Interviewer: The target is the flagellar FliJ protein from Solirubrobacterales.

Target sequence: METPFRFGLERVREIRAHDEQQAKERFAASLNERLRAEAVLRAAQERLDDARGPGAPAAPVAVSGQTLLARQAWVDRLQRSREDAQRRLQGTDEDLRRVRVELTDASRRREVLDKLKERQREAHRQAAERRESAALDEMALAVHSRRRAAA

Starting binder sequence: SRREELEKELDDLQQEKKNLENLMESLLKFPGENGLTKEIAEDIAALGRPVIEKIKEEIEEVKAKL

Folding the sequences together gives this model.
């Protein structure tokens, strides 16, 4: 009876597969944060453009000083909001690069063990086939010898 | 019976530990025969050491149930 294949590093392989799964989850989370940061920046830019763009009402020359100062303070707040969104998006670029490297490394390490396991499984199968072929040859020789002796 | 199941589990754990130890030794002595660089073989073997300690703990737990 052929022995079942057992991979001596199976627990190590399971650890590496778990590490890869965790790296995939971190990559997905970082990508989602980048997408959210992009949306926030787009919205902040649109609000600033609406406040300052060609469709914005021109300030009349006779507008009060308090009204002009209030409008400028509001535009300043929109500019700071856009700048905050830009910083958030830039931070996501560094995070995404880092987690992509981590995922690539984790995938490579898992792949090495998967390939090693498959090589050992194939070697085990081939050794079992050689043993079976040799056993059948010995059986055929024994049957042949008995028939000649009986003759 | 429960005793026969525990004795089988103990035998399986002891064999698993031996197989892991033998494979780690082979990887470190002959990494090229396994298609690995020395650096990659050392990385794999380093993870195998805490796994061996965990298997030893599991062996002692099974022995305590016998």
């Amino acid at each position: 009876m052929e022995t079942p294949f057992r991979f001596g590093l199976e627990r190590v392989r399971e650890i590496r597969a778990h590490d890869e799964q965790q790296a995939k989850e971190r990559f997905a989370a970082s990508l989602n944060e980048r997408l959210r940061a992009e949306a926030v920046l787009r919205a902040a830019q649109e609000r600033l453009d609406d406040a300052r763009g060609p469709g914005a009402p021109a300030a009349p020359v006779a507008v009060s000083g308090q009204t002009l100062l209030a409008r400028q303070a509001w535009v300043d707040r929109l500019q700071r909001s856009r700048e905050d969104a830009q910083r958030r998006l830039q931070g996501t670029d560094e995070d995404l690069r880092r987690v992509r490297v981590e995922l690539t490394d984790a995938s490579r390490r898992r792949e090495v063990l998967d390939k090693l396991k498959e090589r050992q499984r194939e070697a085990h199968r081939q050794a079992a086939e050689r043993r079976e072929s040799a056993a059948l040859d010995e059986m055929a020789l024994a049957v042949h010898s008995r028939r000649r002796a009986a003759a | 019976s429960r005793r026969e199941e525990l004795e089988k589990e103990l035998d399986d754990l002891q064999q698993e530990k031996k197989n892991l130890e033998n494979l780690m030794e082979s990887l470190l002595k002959f990494p090229g025969e396994n298609g690995l660089t020395k650096e990659i073989a050392e990385d794999i073997a380093a993870l195998g050491r805490p796994v061996i300690e965990k298997i030893k703990e599991e062996i002692e737990e099974v022995k305590a149930k016998l």

All structures and outcomes here are computed predictions, and none has been measured in an experiment.

How does M24K, in the binder's first helix, fare?

Designer: It ranks far worse than the start. M24 has no steady contact with the target, yet with lysine there the binder cannot be placed reliably. The contacts don't explain this, though a charge replacing a hydrophobic side chain may disturb the binder's own packing.

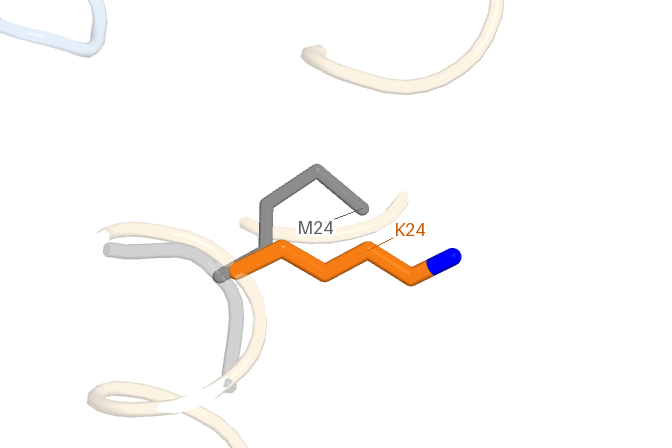
M24K laid onto the earlier design's pose, with the old side chain gray and the new one orange; target residues, blue in close-ups, are too distant to appear here. Only one of the repeated predictions is pictured each time, with dashes for its possible hydrogen bonds; the text counts only contacts that most of the models share.

Interviewer: What about L27V+D43E, with one change in each helix?

Designer: The pair is predicted to weaken binding greatly. Binder L27 grazes target L9 and L116, while binder D43 forms salt bridges with target R16 and R109. The mutant has no dependable pose. Valine shortens one side chain and glutamate moves the other's charge outward, and either could be responsible.

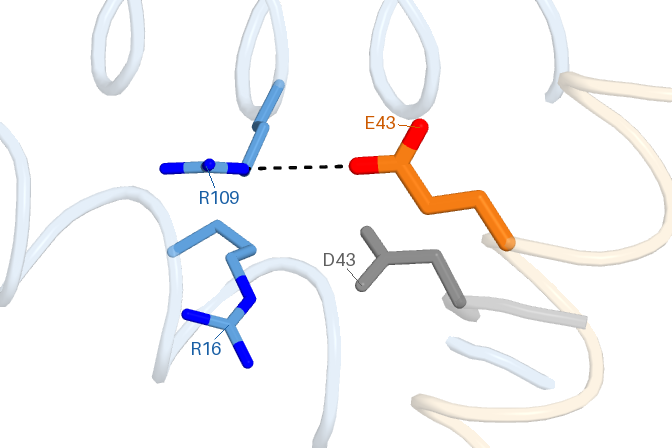
D43E with target residues R16 and R109.

Interviewer: And I44L+G48M, both in the second helix?

Designer: That mutant ranks far worse. Binder I44 rests against target L9 and L113, and binder G48 just reaches target V12. After the changes, no clear binding arrangement emerges. Methionine may be too bulky for the space beside glycine, but its effect can't be separated from the leucine's.

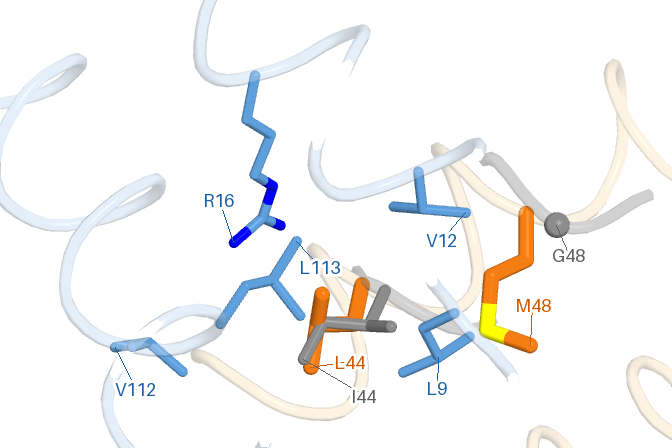
I44L+G48M with target residues L9, V12, R16, V112 and L113.

Interviewer: What does D12F+E58R do?

Designer: Predicted binding is much weaker. Binder D12, in the first helix, only brushes target R6, whereas E58, in the second, forms a salt bridge with target R11. The mutant's placement is uncertain. Arginine at 58 would plausibly repel R11, although the phenylalanine could also contribute.

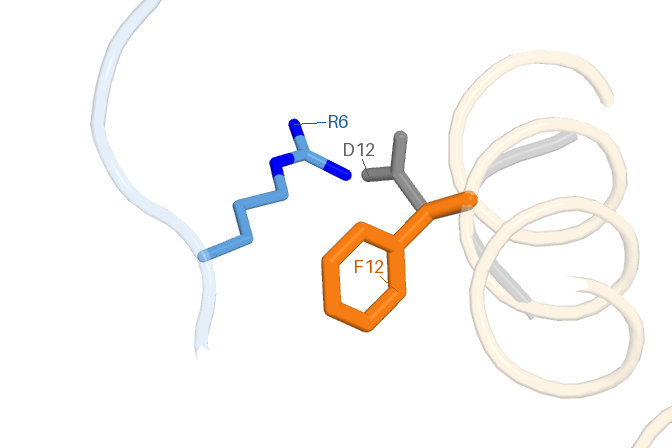
D12F laid onto the earlier design's pose, with target R6.

Interviewer: How about G35W, in the loop between the binder's helices?

Designer: It ranks worse. G35 makes only glancing contact with target R119, and the tryptophan mutant has no convincing pose. Glycine allows backbone shapes that other residues adopt poorly, so the loop may need that freedom, or it may lack room for a large ring.

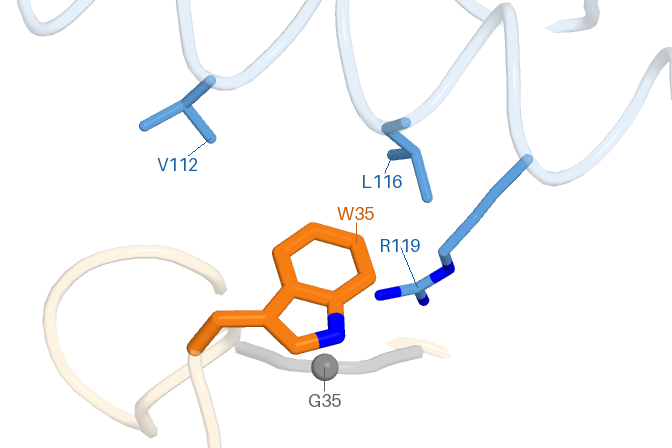
G35W laid onto the earlier design's pose, with target V112, L116 and R119.

Interviewer: What happens with I44V alone?

Designer: It ranks far below the start. Valine is just one carbon smaller than the isoleucine that sits against target L9 and L113, yet the binder no longer finds a well-defined position. I infer that this hydrophobic patch needs a side chain with enough reach.

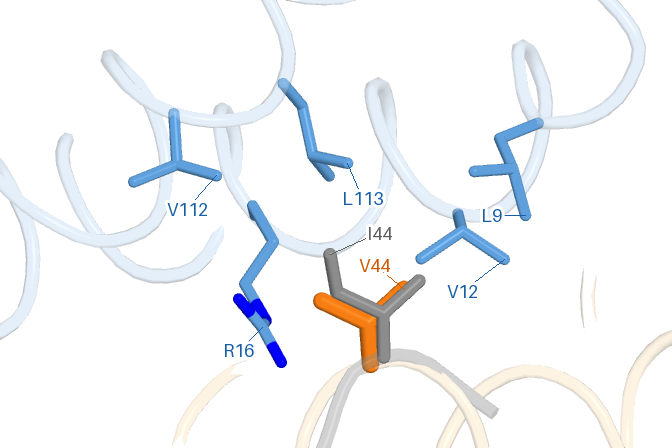
I44V with target residues L9, V12, R16, V112 and L113.

Interviewer: And I44W at the same position?

Designer: This is also predicted to weaken binding sharply. Isoleucine's fit against target L9 and L113 gives way to an uncertain pose. Tryptophan is hydrophobic but probably too large, which suggests that the site accepts a narrow range of sizes. The starting sequence remains the working design.

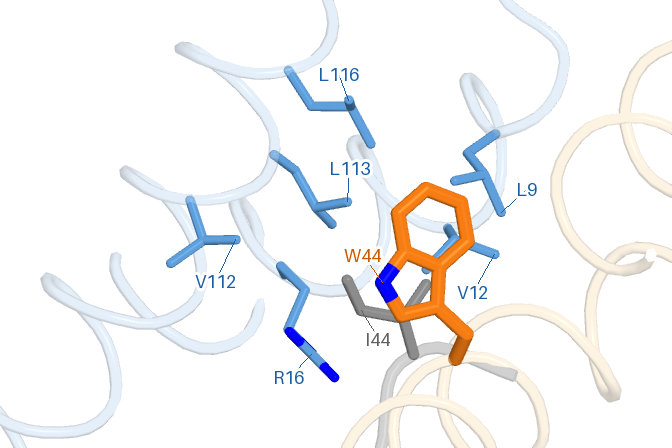
I44W laid onto the earlier design's pose, with target residues including L9, V12 and L113.

Interviewer: How does G48A, in the second helix, compare?

Designer: It ranks better and becomes the working design. Glycine lightly touches target V12, and alanine lightly touches both L9 and V12. Elsewhere, binder L20 gains packing against target G8, and binder L23 against target F7 and Q120, although binder D43 loses its salt bridge to target R109. Alanine favors a helix more than glycine does, so it may steady the binder while adding little bulk.

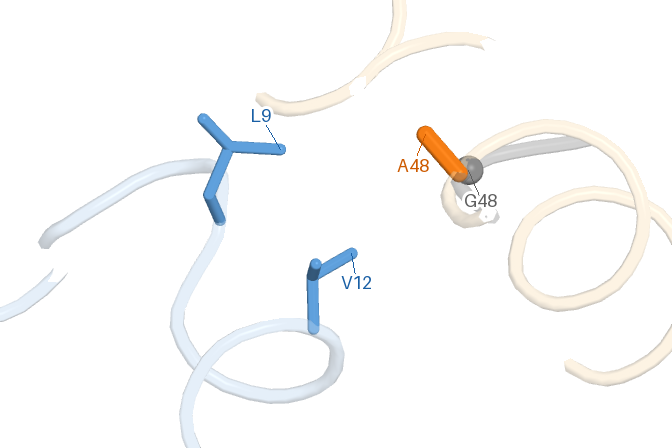
G48A with target residues L9 and V12.

Interviewer: What does L27I, in the first helix, do on that background?

Designer: It is predicted to strengthen binding, so the working design now carries G48A+L27I. Before the change, L27 lies firmly against target L116, while isoleucine only skims L9 and L116. Its own contacts therefore don't explain the gain. Binder N34, in the loop, adds a hydrogen bond to target Q120, so the benefit may come from a small shift in how the binder sits.

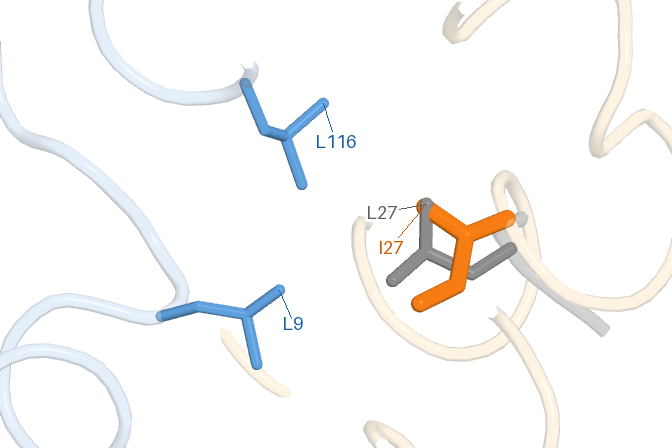
L27I with target residues L9 and L116.

Interviewer: What about L20S+I44L, spanning both helices?

Designer: The ranking is about the same, and the pair isn't kept. Binder position 20 trades packing against target G8 and L9 for a hydrogen bond to the G8 backbone. Leucine at 44 keeps target L113 but loses L9, and binder D43 loses its salt bridge to target R16. Gains and losses may cancel. Leucine, the same size as isoleucine, is at least tolerated in this setting.

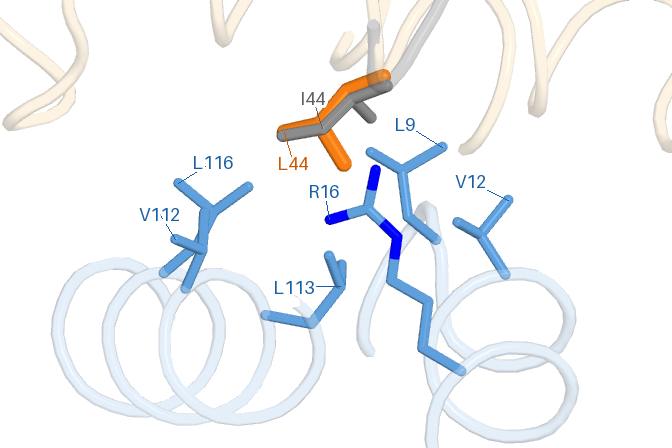
I44L with target residues including L9, R16 and L113.

Interviewer: And E33W, in the binder's loop?

Designer: Predicted binding is essentially unchanged, and the working design keeps E33. Glutamate and tryptophan both make only marginal contact with target R119. A large hydrophobic side chain presumably offers little when it has no surface to settle against.

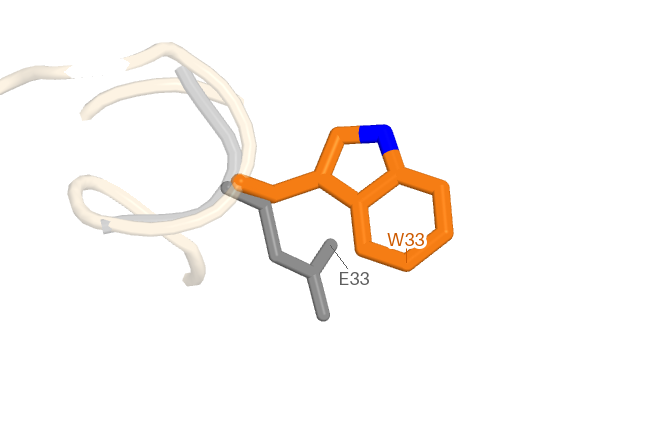
E33W, with no target residue close enough to be drawn.

Interviewer: How does L23H+L36M fare?

Designer: It ranks far worse than the working design. In the first helix, histidine keeps leucine's packing against target F7, G8 and L9, and meets Q120 through a hydrogen bond instead of packing. In the loop, L36 brushes target V112 and L116, and methionine only L116. Binder L20 also loses its packing with target G8, and binder N34 loses both its packing with target L116 and its hydrogen bond to Q120. A polar ring may suit this largely nonpolar spot poorly, but neither change is seen alone.

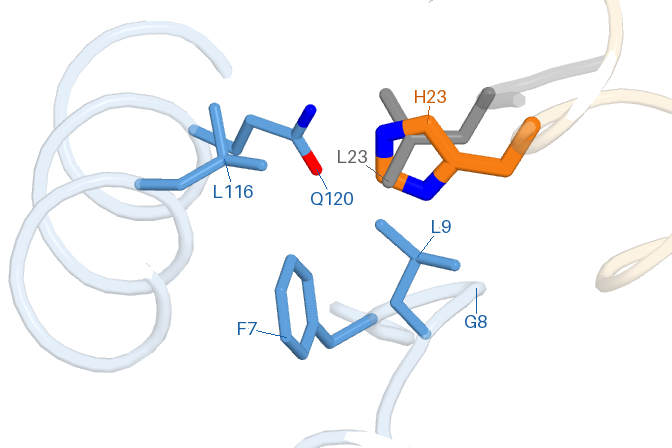
L23H with target residues F7, G8, L9, L116 and Q120.

Interviewer: What does E33L do?

Designer: It ranks level with the working design and isn't carried forward. Leucine, like glutamate, hardly reaches target R119. With acidic, aromatic and aliphatic side chains all faring alike, this loop position seems to contribute little to the interface.

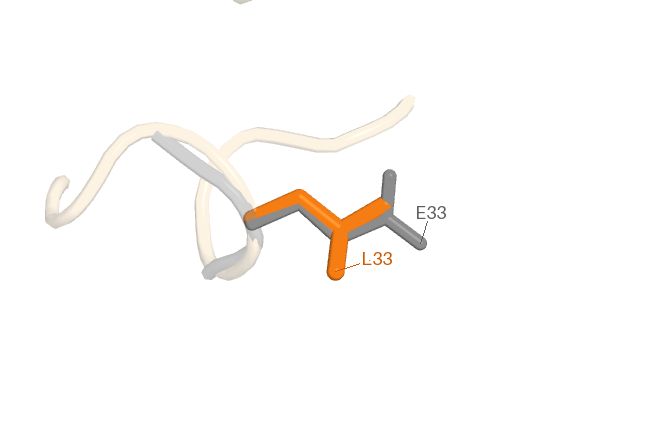
E33L, with no target residue near enough to appear.

Interviewer: How about L20F, in the first helix?

Designer: There is no real change in predicted binding, so the working design stays as it is. Phenylalanine keeps leucine's contacts with target G8 and L9 and adds V12. Binder M24 now lies against target L9, while binder I44 loses that contact. The larger ring seems to redistribute the packing without improving it overall.

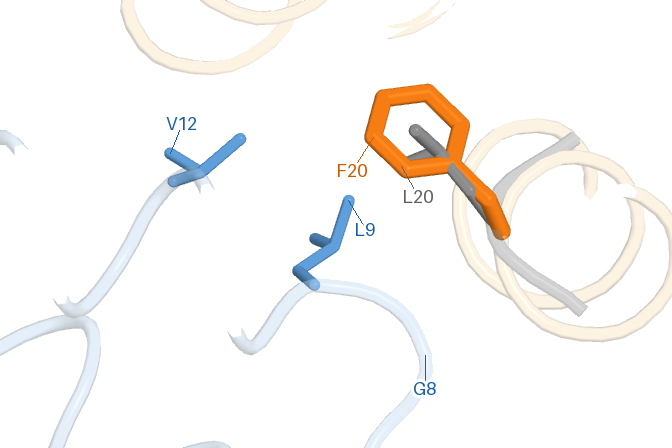
L20F with target residues G8, L9 and V12.

Interviewer: And N19D+L20S, side by side in that helix?

Designer: This mutant ranks better, and both changes join the working design. Serine again replaces leucine's packing against target G8 and L9 with a hydrogen bond to the G8 backbone. Glycine leaves its backbone accessible, which plausibly suits a small hydroxyl side chain. Binder position 19 stays in light contact with target R6 and G8, though aspartate may add attraction to the arginine. Binder I27 gains packing with target L116, and binder I44 loses it with target L9. Neither change appears alone, so the credit belongs to the pair.

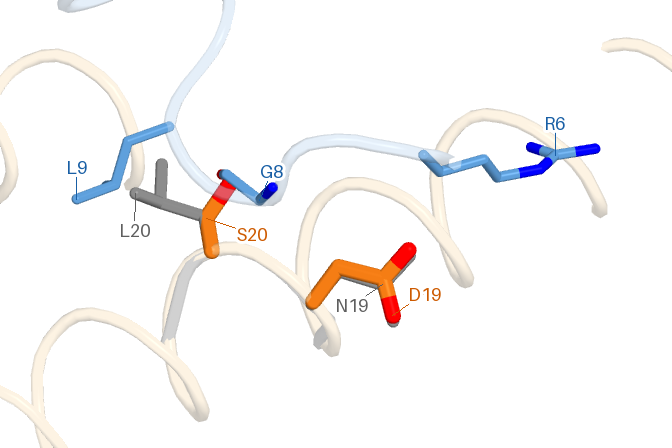
N19D+L20S with target residues R6, G8 and L9.

Interviewer: What happens with L23W?

Designer: It is predicted to weaken binding, so L23 stays. Tryptophan still lies against target G8, L9 and Q120 but gives up F7. Binder I27 loses its packing with target L116, and binder N34 its hydrogen bond to target Q120. The bulky ring may push this end of the binder out of its close fit.

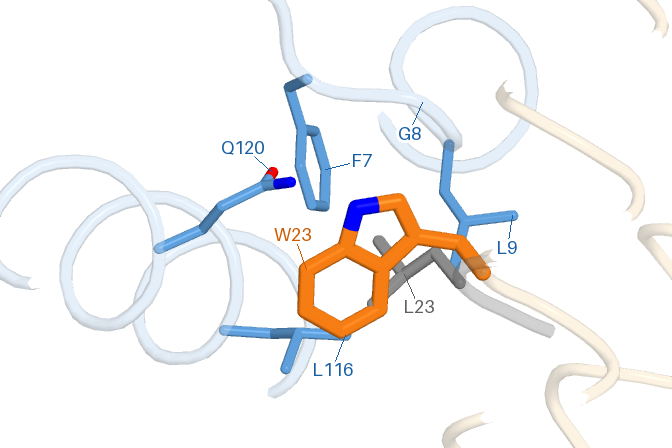
L23W with target residues F7, G8, L9, L116 and Q120.

Interviewer: Which design ranks best overall?

Designer: The one carrying N19D+L20S+L27I+G48A. It ranks far better than the start, and its interface is predicted with confidence.

Final sequence: SRREELEKELDDLQQEKKDSENLMESILKFPGENGLTKEIAEDIAALARPVIEKIKEEIEEVKAKL

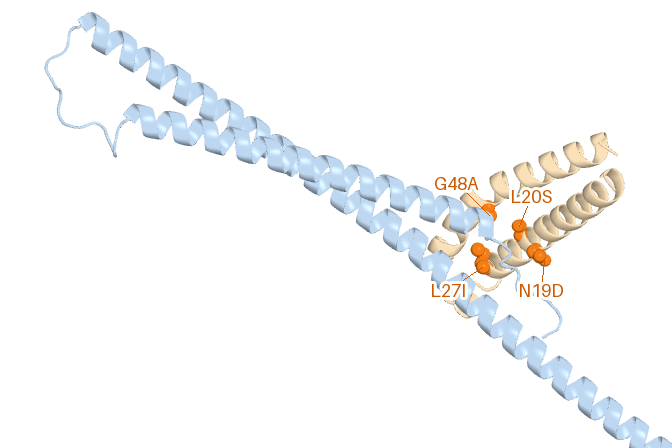
The whole final complex, with the target pale blue, the binder pale orange and the side chains that differ from the start as orange spheres.

Interviewer: So what does this target want from a binder?

Designer: The predictions favor a hydrophobic center of medium-sized side chains. From the binder's first helix, L23 covers target F7, G8, L9 and Q120, and I27 meets target L116. From the second, I40 meets target V112, I44 meets L113, L47 meets V12 and I15, V51 meets R11 and V12, and I55 meets R11. Alanine is preferred to glycine at binder position 48.

Around that center, the favored design offers acids to the target's arginines: binder E16 and E58 pair with R11, and binder D43 with R16. Binder S20, favored together with D19, hydrogen-bonds to the backbone of the target's loop at G8. Binder N34 rests against target L116 and hydrogen-bonds to Q120, with a backbone hydrogen bond to R119. Binder positions 16, 34, 40, 47, 51 and 55 are never varied, so their roles rest on modelled contacts alone.

The predictions argue against valine or tryptophan at binder position 44, tryptophan at 23 or 35, and lysine at 24. Histidine at 23, valine at 27, glutamate at 43, methionine at 48 and arginine at 58 are suspect, though each appears only in a pair. Extra hydrophobic bulk at 20 or 33 brings no predicted gain, so the size and placement of a side chain seem to matter more than added contact.